The target is the minor tail protein, with the sequence: MTPPDGKYRKAYQGERVLTADRKVIAEGMRVFTNNLDRGTVDLSRAEFEWHAGENRYVLWFDVLVDHDYRGEPMWPRRPQMQSDDRVTTTFQGKAA

The starting minibinder is: GNMSNEEIKSILEHYKKETQKVLESNASKEEIVAFAEKLIDVKNKVYNRGRFNPNKELVDYALESLDDMRSELKKKHLRVQAEEQQ

Co-folded model of the target and the binder:
């Protein structure tokens, strides 16, 4: 129950963390966010947060969204903070 | 967890009103962008917490409405930006 390395810890190179569709998360990876926007994984500020309900560290990272779920260019452009179990490599929404 | 129909409607009413205030104001480019970023956060919340709401039409309408609000803010941002470049 108590987190072994505190509430937060740094991610380091070589840690193997999977997307919701079981792909290894990597810098520059193309993903869909939890609200189905499209973007690129940016691990420069990535860190683990302890989630007691999941009894594990969850990886948080930026996704640099460039298009929304409709396929329109995203504006404003900003990093969107996402977690490992919320991103996928394939579109999980209804076909448009 | 889940967002109720009443909560979704309340969020839409609130942000439609706030968006209209920004659109009618002398908001700076920076203020327009900050508000649009807030709308992205609101959309994320509605998606995550509305995901299992049985009223899929209301959830979809809310997500589309939030995107439409952001599109209007984009148009205003372009106008303000153009005015500053004269």
């Amino acid at each position: 129950m108590t987190p072994p390395d505190g509430k937060y810890r740094k991610a380091y190179q070589g840690e193997r963390v999977l997307t919701a569709d079981r792909k290894v998360i990597a810098e520059g990876m193309r993903v869909f966010t939890n609200n189905l926007d499209r973007g690129t994984v940016d691990l420069s500020r990535a860190e683990f947060e302890w989630h007691a309900g999941e009894n594990r560290y969850v990886l948080w990272f930026d996704v640099l969204v460039d298009h929304d779920y409709r396929g329109e260019p995203m504006w404003p452009r900003r990093p969107q903070m996402q977690s490992d179990d919320r991103v996928t490599t394939t579109f999980q929404g209804k076909a448009a | 967890g889940n967002m109720s129909n009443e909560e979704i409607k309340s969020i839409l009413e609130h942000y439609k009103k706030e968006t209209q205030k920004v659109l009618e104001s002398n908001a700076s480019k920076e203020e327009i962008v900050a508000f649009a970023e807030k709308l992205i956060d609101v959309k994320n919340k509605v998606y995550n917490r509305g995901r299992f709401n049985p009223n899929k039409e209301l959830v979809d309408y809310a997500l589309e409405s939030l995107d439409d609000m952001r599109s209007e803010l984009k148009k205003k941002h372009l106008r303000v930006q153009a005015e500053e470049q004269q």

All structures and binding effects described here are computed predictions, not measurements.

## Step 1

Q: What happens with lysine in place of the binder's Arg51, aspartate in place of Glu64 and methionine in place of Arg70?

A: The mutations are predicted to be tolerated, without gain, so the starting design remains the parent. On helix 3, Met70 still rests against target Trp75 but loses arginine's hydrogen bond to its backbone. The binder shifts, and Asp64 replaces binder Asp68 in pairing with target Arg70.

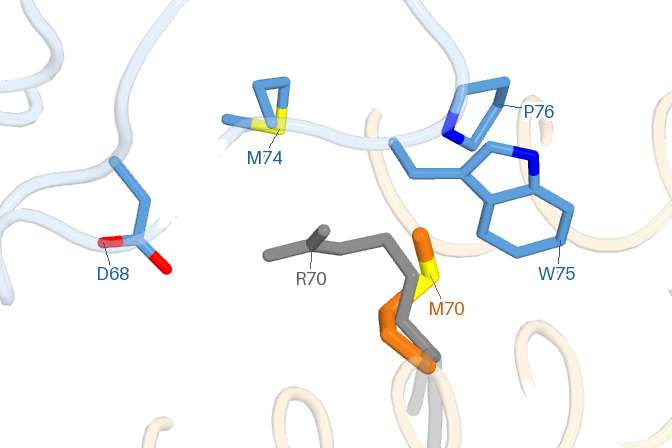
Methionine (orange) in place of binder Arg70 (gray), with target residues including Trp75 in blue. In every panel, a dashed line is a polar contact in that particular model; the discussion ignores those that don't recur across predictions.

## Step 2

Q: What about histidine in place of binder Arg70?

A: Predicted affinity falls. Arginine lay against target Trp75 and bonded to its backbone, perhaps beyond histidine's reach. The variant cannot be placed reliably.

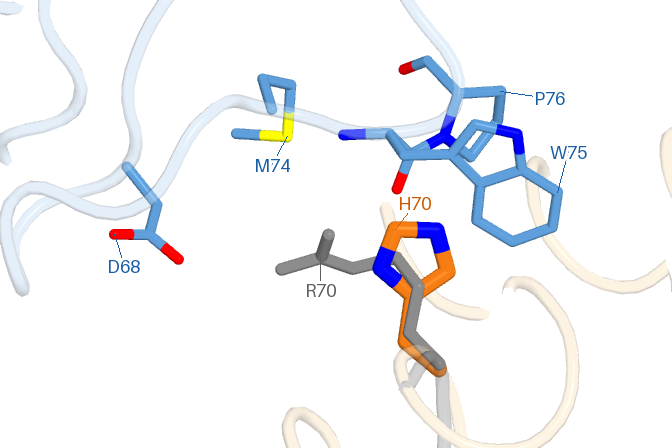
Histidine in place of binder Arg70, overlaid on the parent's pose near target Trp75.

## Step 3

Q: And tryptophan in place of binder Arg70?

A: This is predicted to be damaging, and the binding geometry is uncertain. Since methionine was tolerated, the space beside target Trp75 may suit flexible chains better than rings.

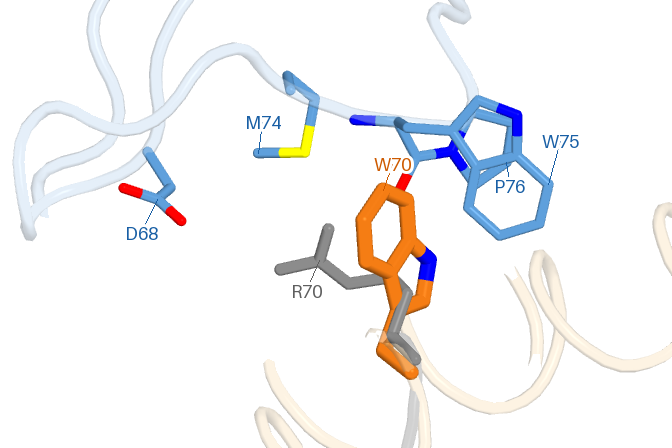
Tryptophan in place of binder Arg70, overlaid on the parent's pose near target Trp75.

## Step 4

Q: How does the binder fare with histidine in place of Tyr47 and methionine in place of Leu63?

A: The modelled interaction gets stronger, making this the parent. On helix 2, His47 keeps tyrosine's packing against target Asn34 and Asn35 and its bond to the Asn34 backbone. On helix 3, Met63 grazes target Asn35 and Tyr69, where leucine had no lasting contact. Either mutation could be responsible.

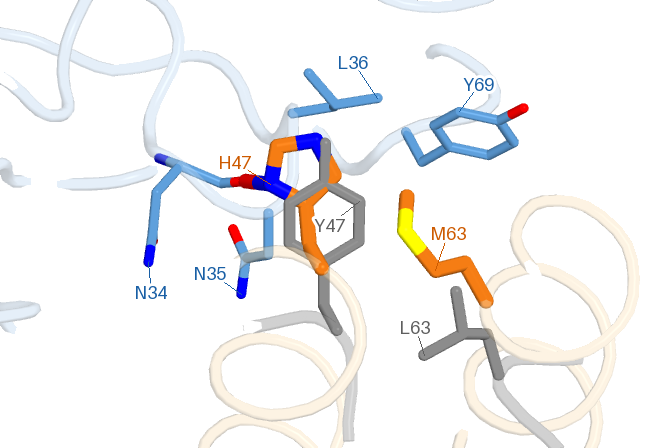
Histidine in place of Tyr47 and methionine in place of Leu63, near target Asn34, Asn35 and Tyr69.

## Step 5

Q: What if helix 2 carries arginine in place of Ile32, methionine in place of Val33 and tryptophan in place of His47?

A: Predicted affinity falls. Trp47 touches target Asn34 and Arg86 but loses the backbone hydrogen bond, a possible cost. Met33 trades target Pro76 for Trp75, while position 32 stays marginal.

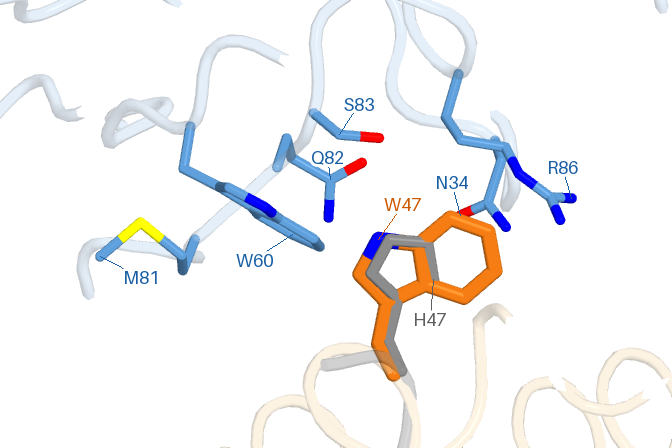
Tryptophan in place of His47 near target Asn34 and Arg86, with the parent overlaid on the new pose.

## Step 6

Q: What about glutamine in place of binder His47, tryptophan in place of Asp67 and isoleucine in place of Lys74?

A: The modelled interaction gets much weaker. His47 bonded to target Asn34 and Lys74 leaned on target Trp75, but without a dependable structure the cause is unresolved.

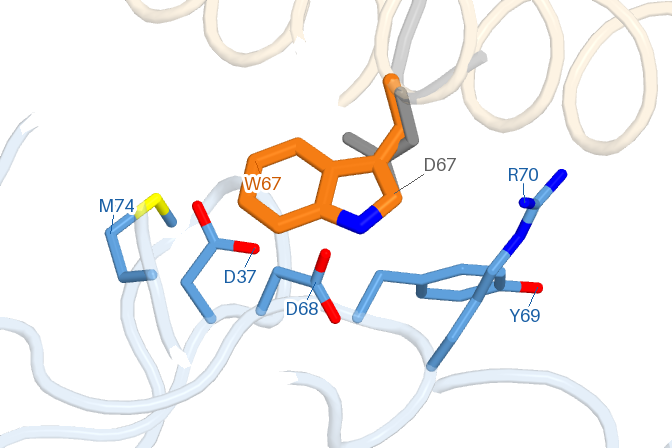
Tryptophan in place of Asp67, overlaid on the parent's pose near target Asp68 and Tyr69.

## Step 7

Q: What if helix 3 has leucine in place of Asp67, threonine in place of Asp68 and histidine in place of Leu73?

A: Predicted affinity falls sharply, and no clear pose emerges. Losing binder Asp68's salt bridge to target Arg70, or Leu73's packing against target Trp75, may outweigh any relief of charge repulsion at position 67.

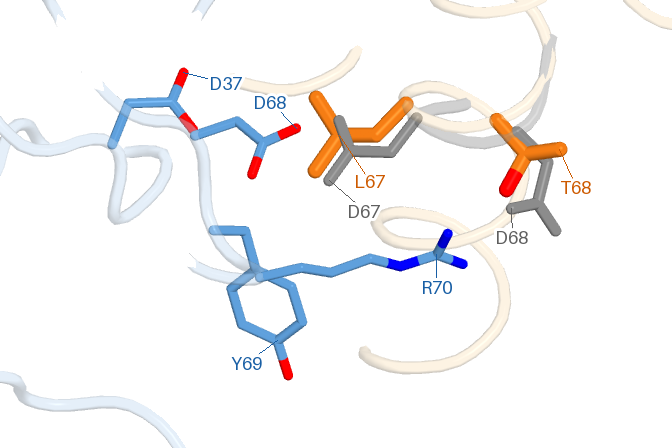
Leucine and threonine in place of binder Asp67 and Asp68, overlaid on the parent's pose near target Asp68 and Arg70.

## Step 8

Q: What comes of tyrosine in place of binder His47, methionine in place of Asp60 and phenylalanine in place of His77?

A: Predicted affinity is about level, so the parent stays. Tyr47 and Met60 gain packing against target Leu36, and Phe77 meets target Trp75 as histidine did. Extra contact need not mean improvement.

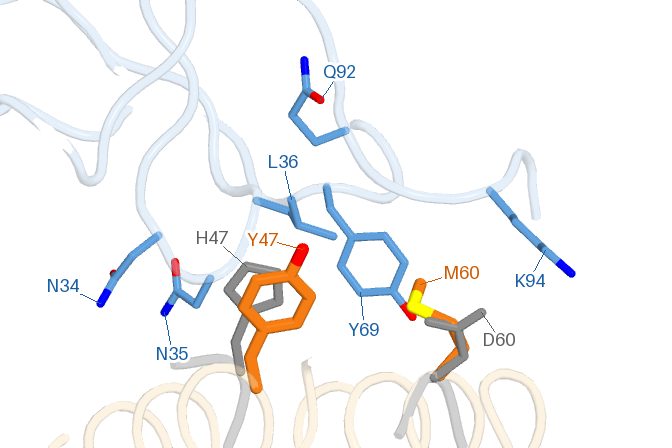
Tyrosine in place of His47 and methionine in place of Asp60, near target Leu36 and Tyr69.

## Step 9

Q: How does helix 3 take isoleucine in place of Lys74 and tryptophan in place of His77?

A: The pair is predicted to be severely damaging. Both original residues lay against target Trp75. Branching or added bulk may spoil that fit, though the new arrangement is uncertain.

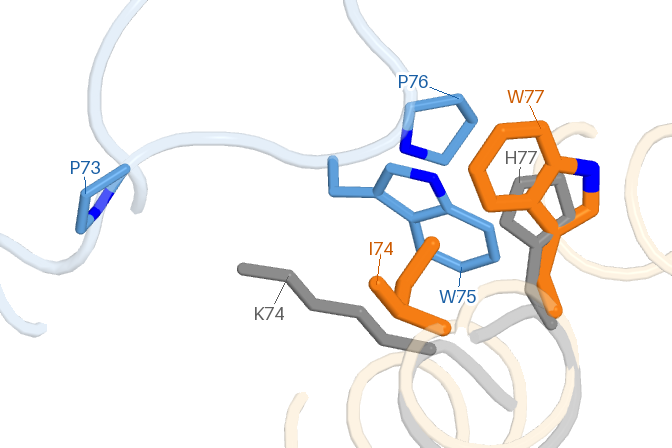
Isoleucine in place of Lys74 and tryptophan in place of His77, overlaid on the parent's pose near target Trp75.

## Step 10

Q: What about leucine in place of binder Met63 and proline in place of Arg70?

A: The modelled interaction gets weaker, with no trustworthy placement. Proline cannot reproduce arginine's bond to target Trp75 and may distort helix 3. Undoing Met63 could also contribute.

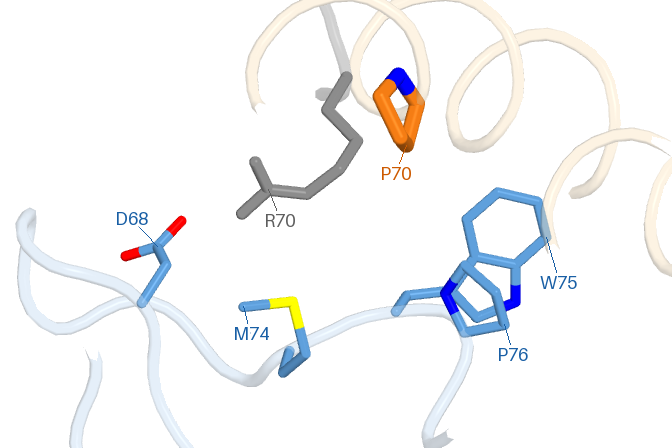
Proline in place of binder Arg70, near target Met74 and Trp75.

## Step 11

Q: What happens with leucine in place of binder Arg51, histidine in place of Glu64 and methionine in place of Asp67?

A: Predicted affinity rises greatly, and all three enter the parent. Glu64 had a backbone hydrogen bond with target Arg70; His64 instead bonds to target Tyr69 and packs against both residues. Met67 makes only light contact but removes a negative charge beside target Asp68, while position 51 stays off the interface. Better packing and less repulsion are plausible causes, although neither is isolated.

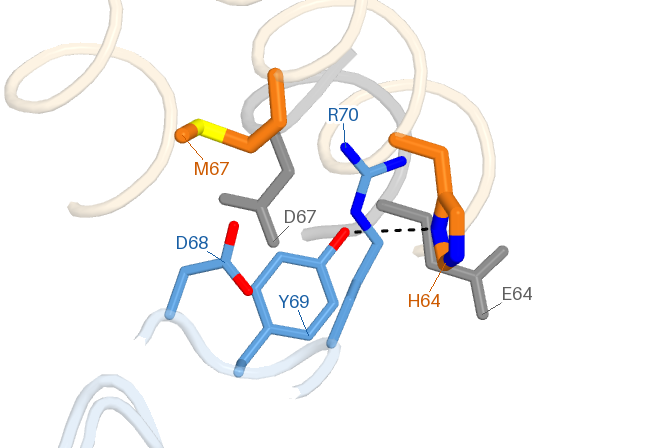
Histidine in place of Glu64 and methionine in place of Asp67, near target Asp68, Tyr69 and Arg70.

## Step 12

Q: What follows from tyrosine in place of binder Lys43, glutamine in place of Asp60 and tryptophan in place of Arg70?

A: The modelled interaction gets far weaker, leaving the pose unclear. Tyrosine cannot replace Lys43's salt bridge to target Asp37, and Trp70 was already unfavorable alone. Asp60 had no stable contact to lose.

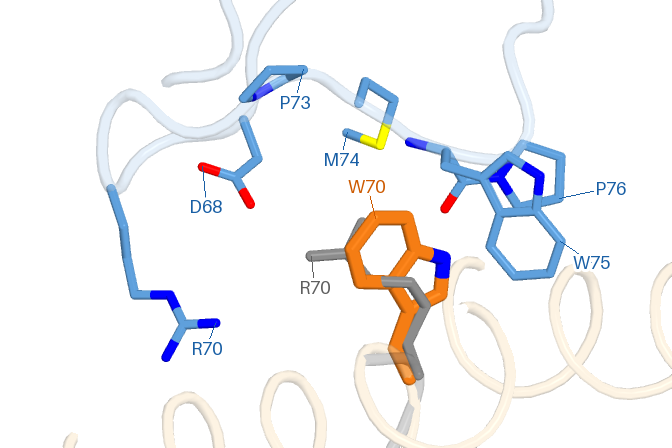
Tryptophan in place of binder Arg70, overlaid on the parent's pose near target Asp68 and Trp75.

## Step 13

Q: What does arginine in place of Asn48 do on helix 2?

A: Predicted affinity falls steeply. Asparagine hydrogen-bonded to target Asn34 and Asn35, whereas arginine reaches target Glu47 and Glu49. The binder shifts and Lys43 loses its target partners, so the new salt bridges seem to come at the expense of the wider fit.

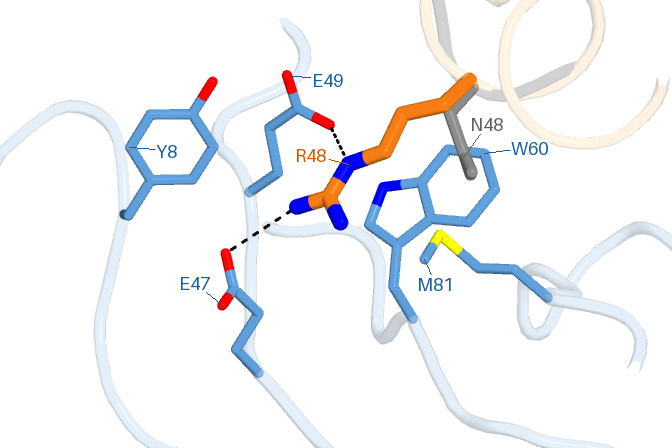
Arginine in place of Asn48 near target Glu47 and Glu49, with the parent overlaid on the new pose.

## Step 14

Q: What does lysine in place of Ser71 do on helix 3?

A: It is predicted to be advantageous and joins the parent. Serine only brushed target Arg70, while the longer, positive lysine forms a salt bridge with target Glu72. That attraction apparently outweighs sitting near the target arginine's like charge.

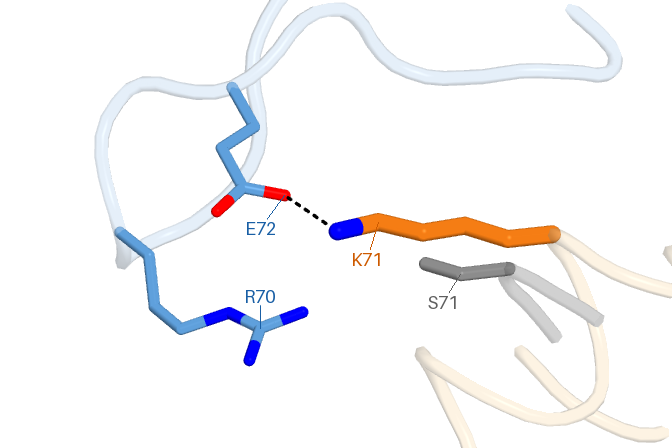
Lysine in place of Ser71, near target Arg70 and Glu72.

## Step 15

Q: How about threonine in place of binder His47 and leucine in place of Asn48?

A: The modelled interaction gets weaker. Both positions still touch the target's Asn34–Asn35 loop but lose their hydrogen bonds, suggesting that these amides need well-placed polar partners.

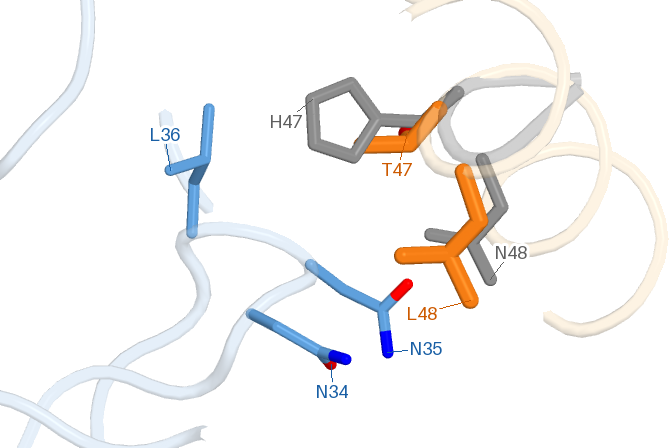
Threonine in place of His47 and leucine in place of Asn48, near target Asn34 and Asn35.

## Step 16

Q: What comes of tyrosine in place of binder Asp41 and phenylalanine in place of Lys74?

A: The combination is predicted to be highly damaging. Phe74 keeps contact with target Trp75, but Tyr41 gives up the salt bridge to target Arg78 and finds no stable replacement. That loss is a likely contributor.

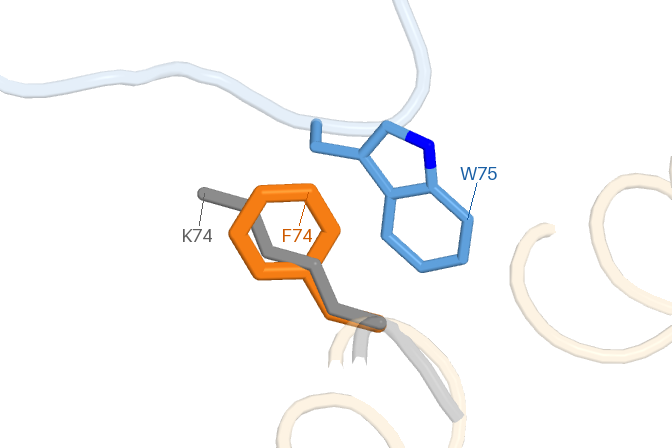
Phenylalanine in place of Lys74 near target Trp75, with the parent overlaid on the new pose.

## Step 17

Q: What if the binder has tryptophan in place of Met63 and aspartate in place of Arg70?

A: Predicted affinity falls a long way, and the binder docks differently. Position 63 moves from target Tyr69 to Trp60 and Met81, and position 70 from target Trp75 to Asn35. The bulky ring, the short acid or both may be incompatible with the parent's fit.

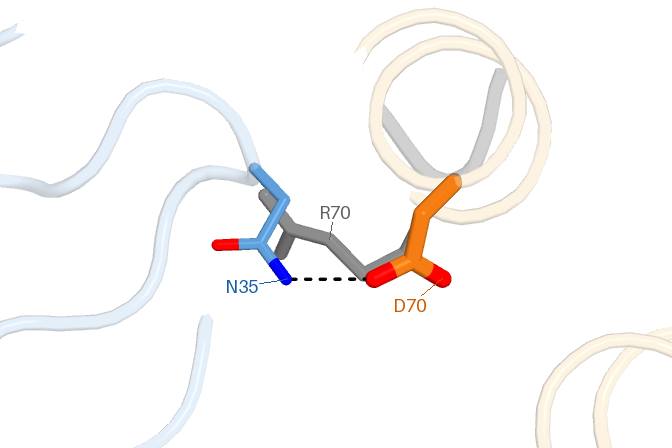
Aspartate in place of binder Arg70 near target Asn35, with the parent overlaid on the new pose.

## What this target wants

The best design comes from step 14 and is predicted to bind far better than the start. It carries His47, Leu51, Met63, His64, Met67 and Lys71: GNMSNEEIKSILEHYKKETQKVLESNASKEEIVAFAEKLIDVKNKVHNRGLFNPNKELVDYAMHSLMDMRKELKKKHLRVQAEEQQ

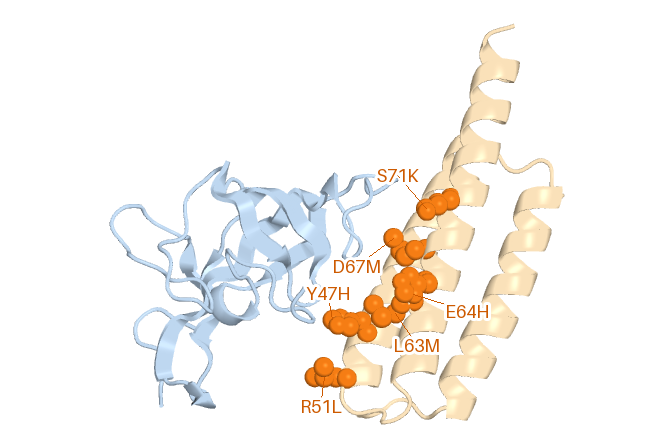
The final complex, with the target pale blue, the binder pale orange and mutated side chains as orange spheres.

The predictions favor two helices laid across the target's loops. Binder Val33, Ala36 and Ile40 supply nonpolar surface for the target's Met74–Trp75–Pro76 stretch, while binder Arg70, Lys74 and His77 flank that tryptophan. Position 70 seems to need a long, flexible chain.

They also favor hydrogen-bonding side chains at binder positions 47 and 48, facing target Asn34 and Asn35. Around target Asp68 and Tyr69, the preferred combination is flexible Met63, a polar ring at 64 and uncharged Met67. Charges complete the fit: binder Asp41, Lys43, Asp68 and Lys71 pair with target Arg78, Asp37, Arg70 and Glu72, respectively.

The predictions argue against rings at binder position 70 and arginine at 48. With less certainty, because the mutations came in groups, they also disfavor proline or aspartate at 70, replacing Lys74, and removing the charges at 41, 43 and 68.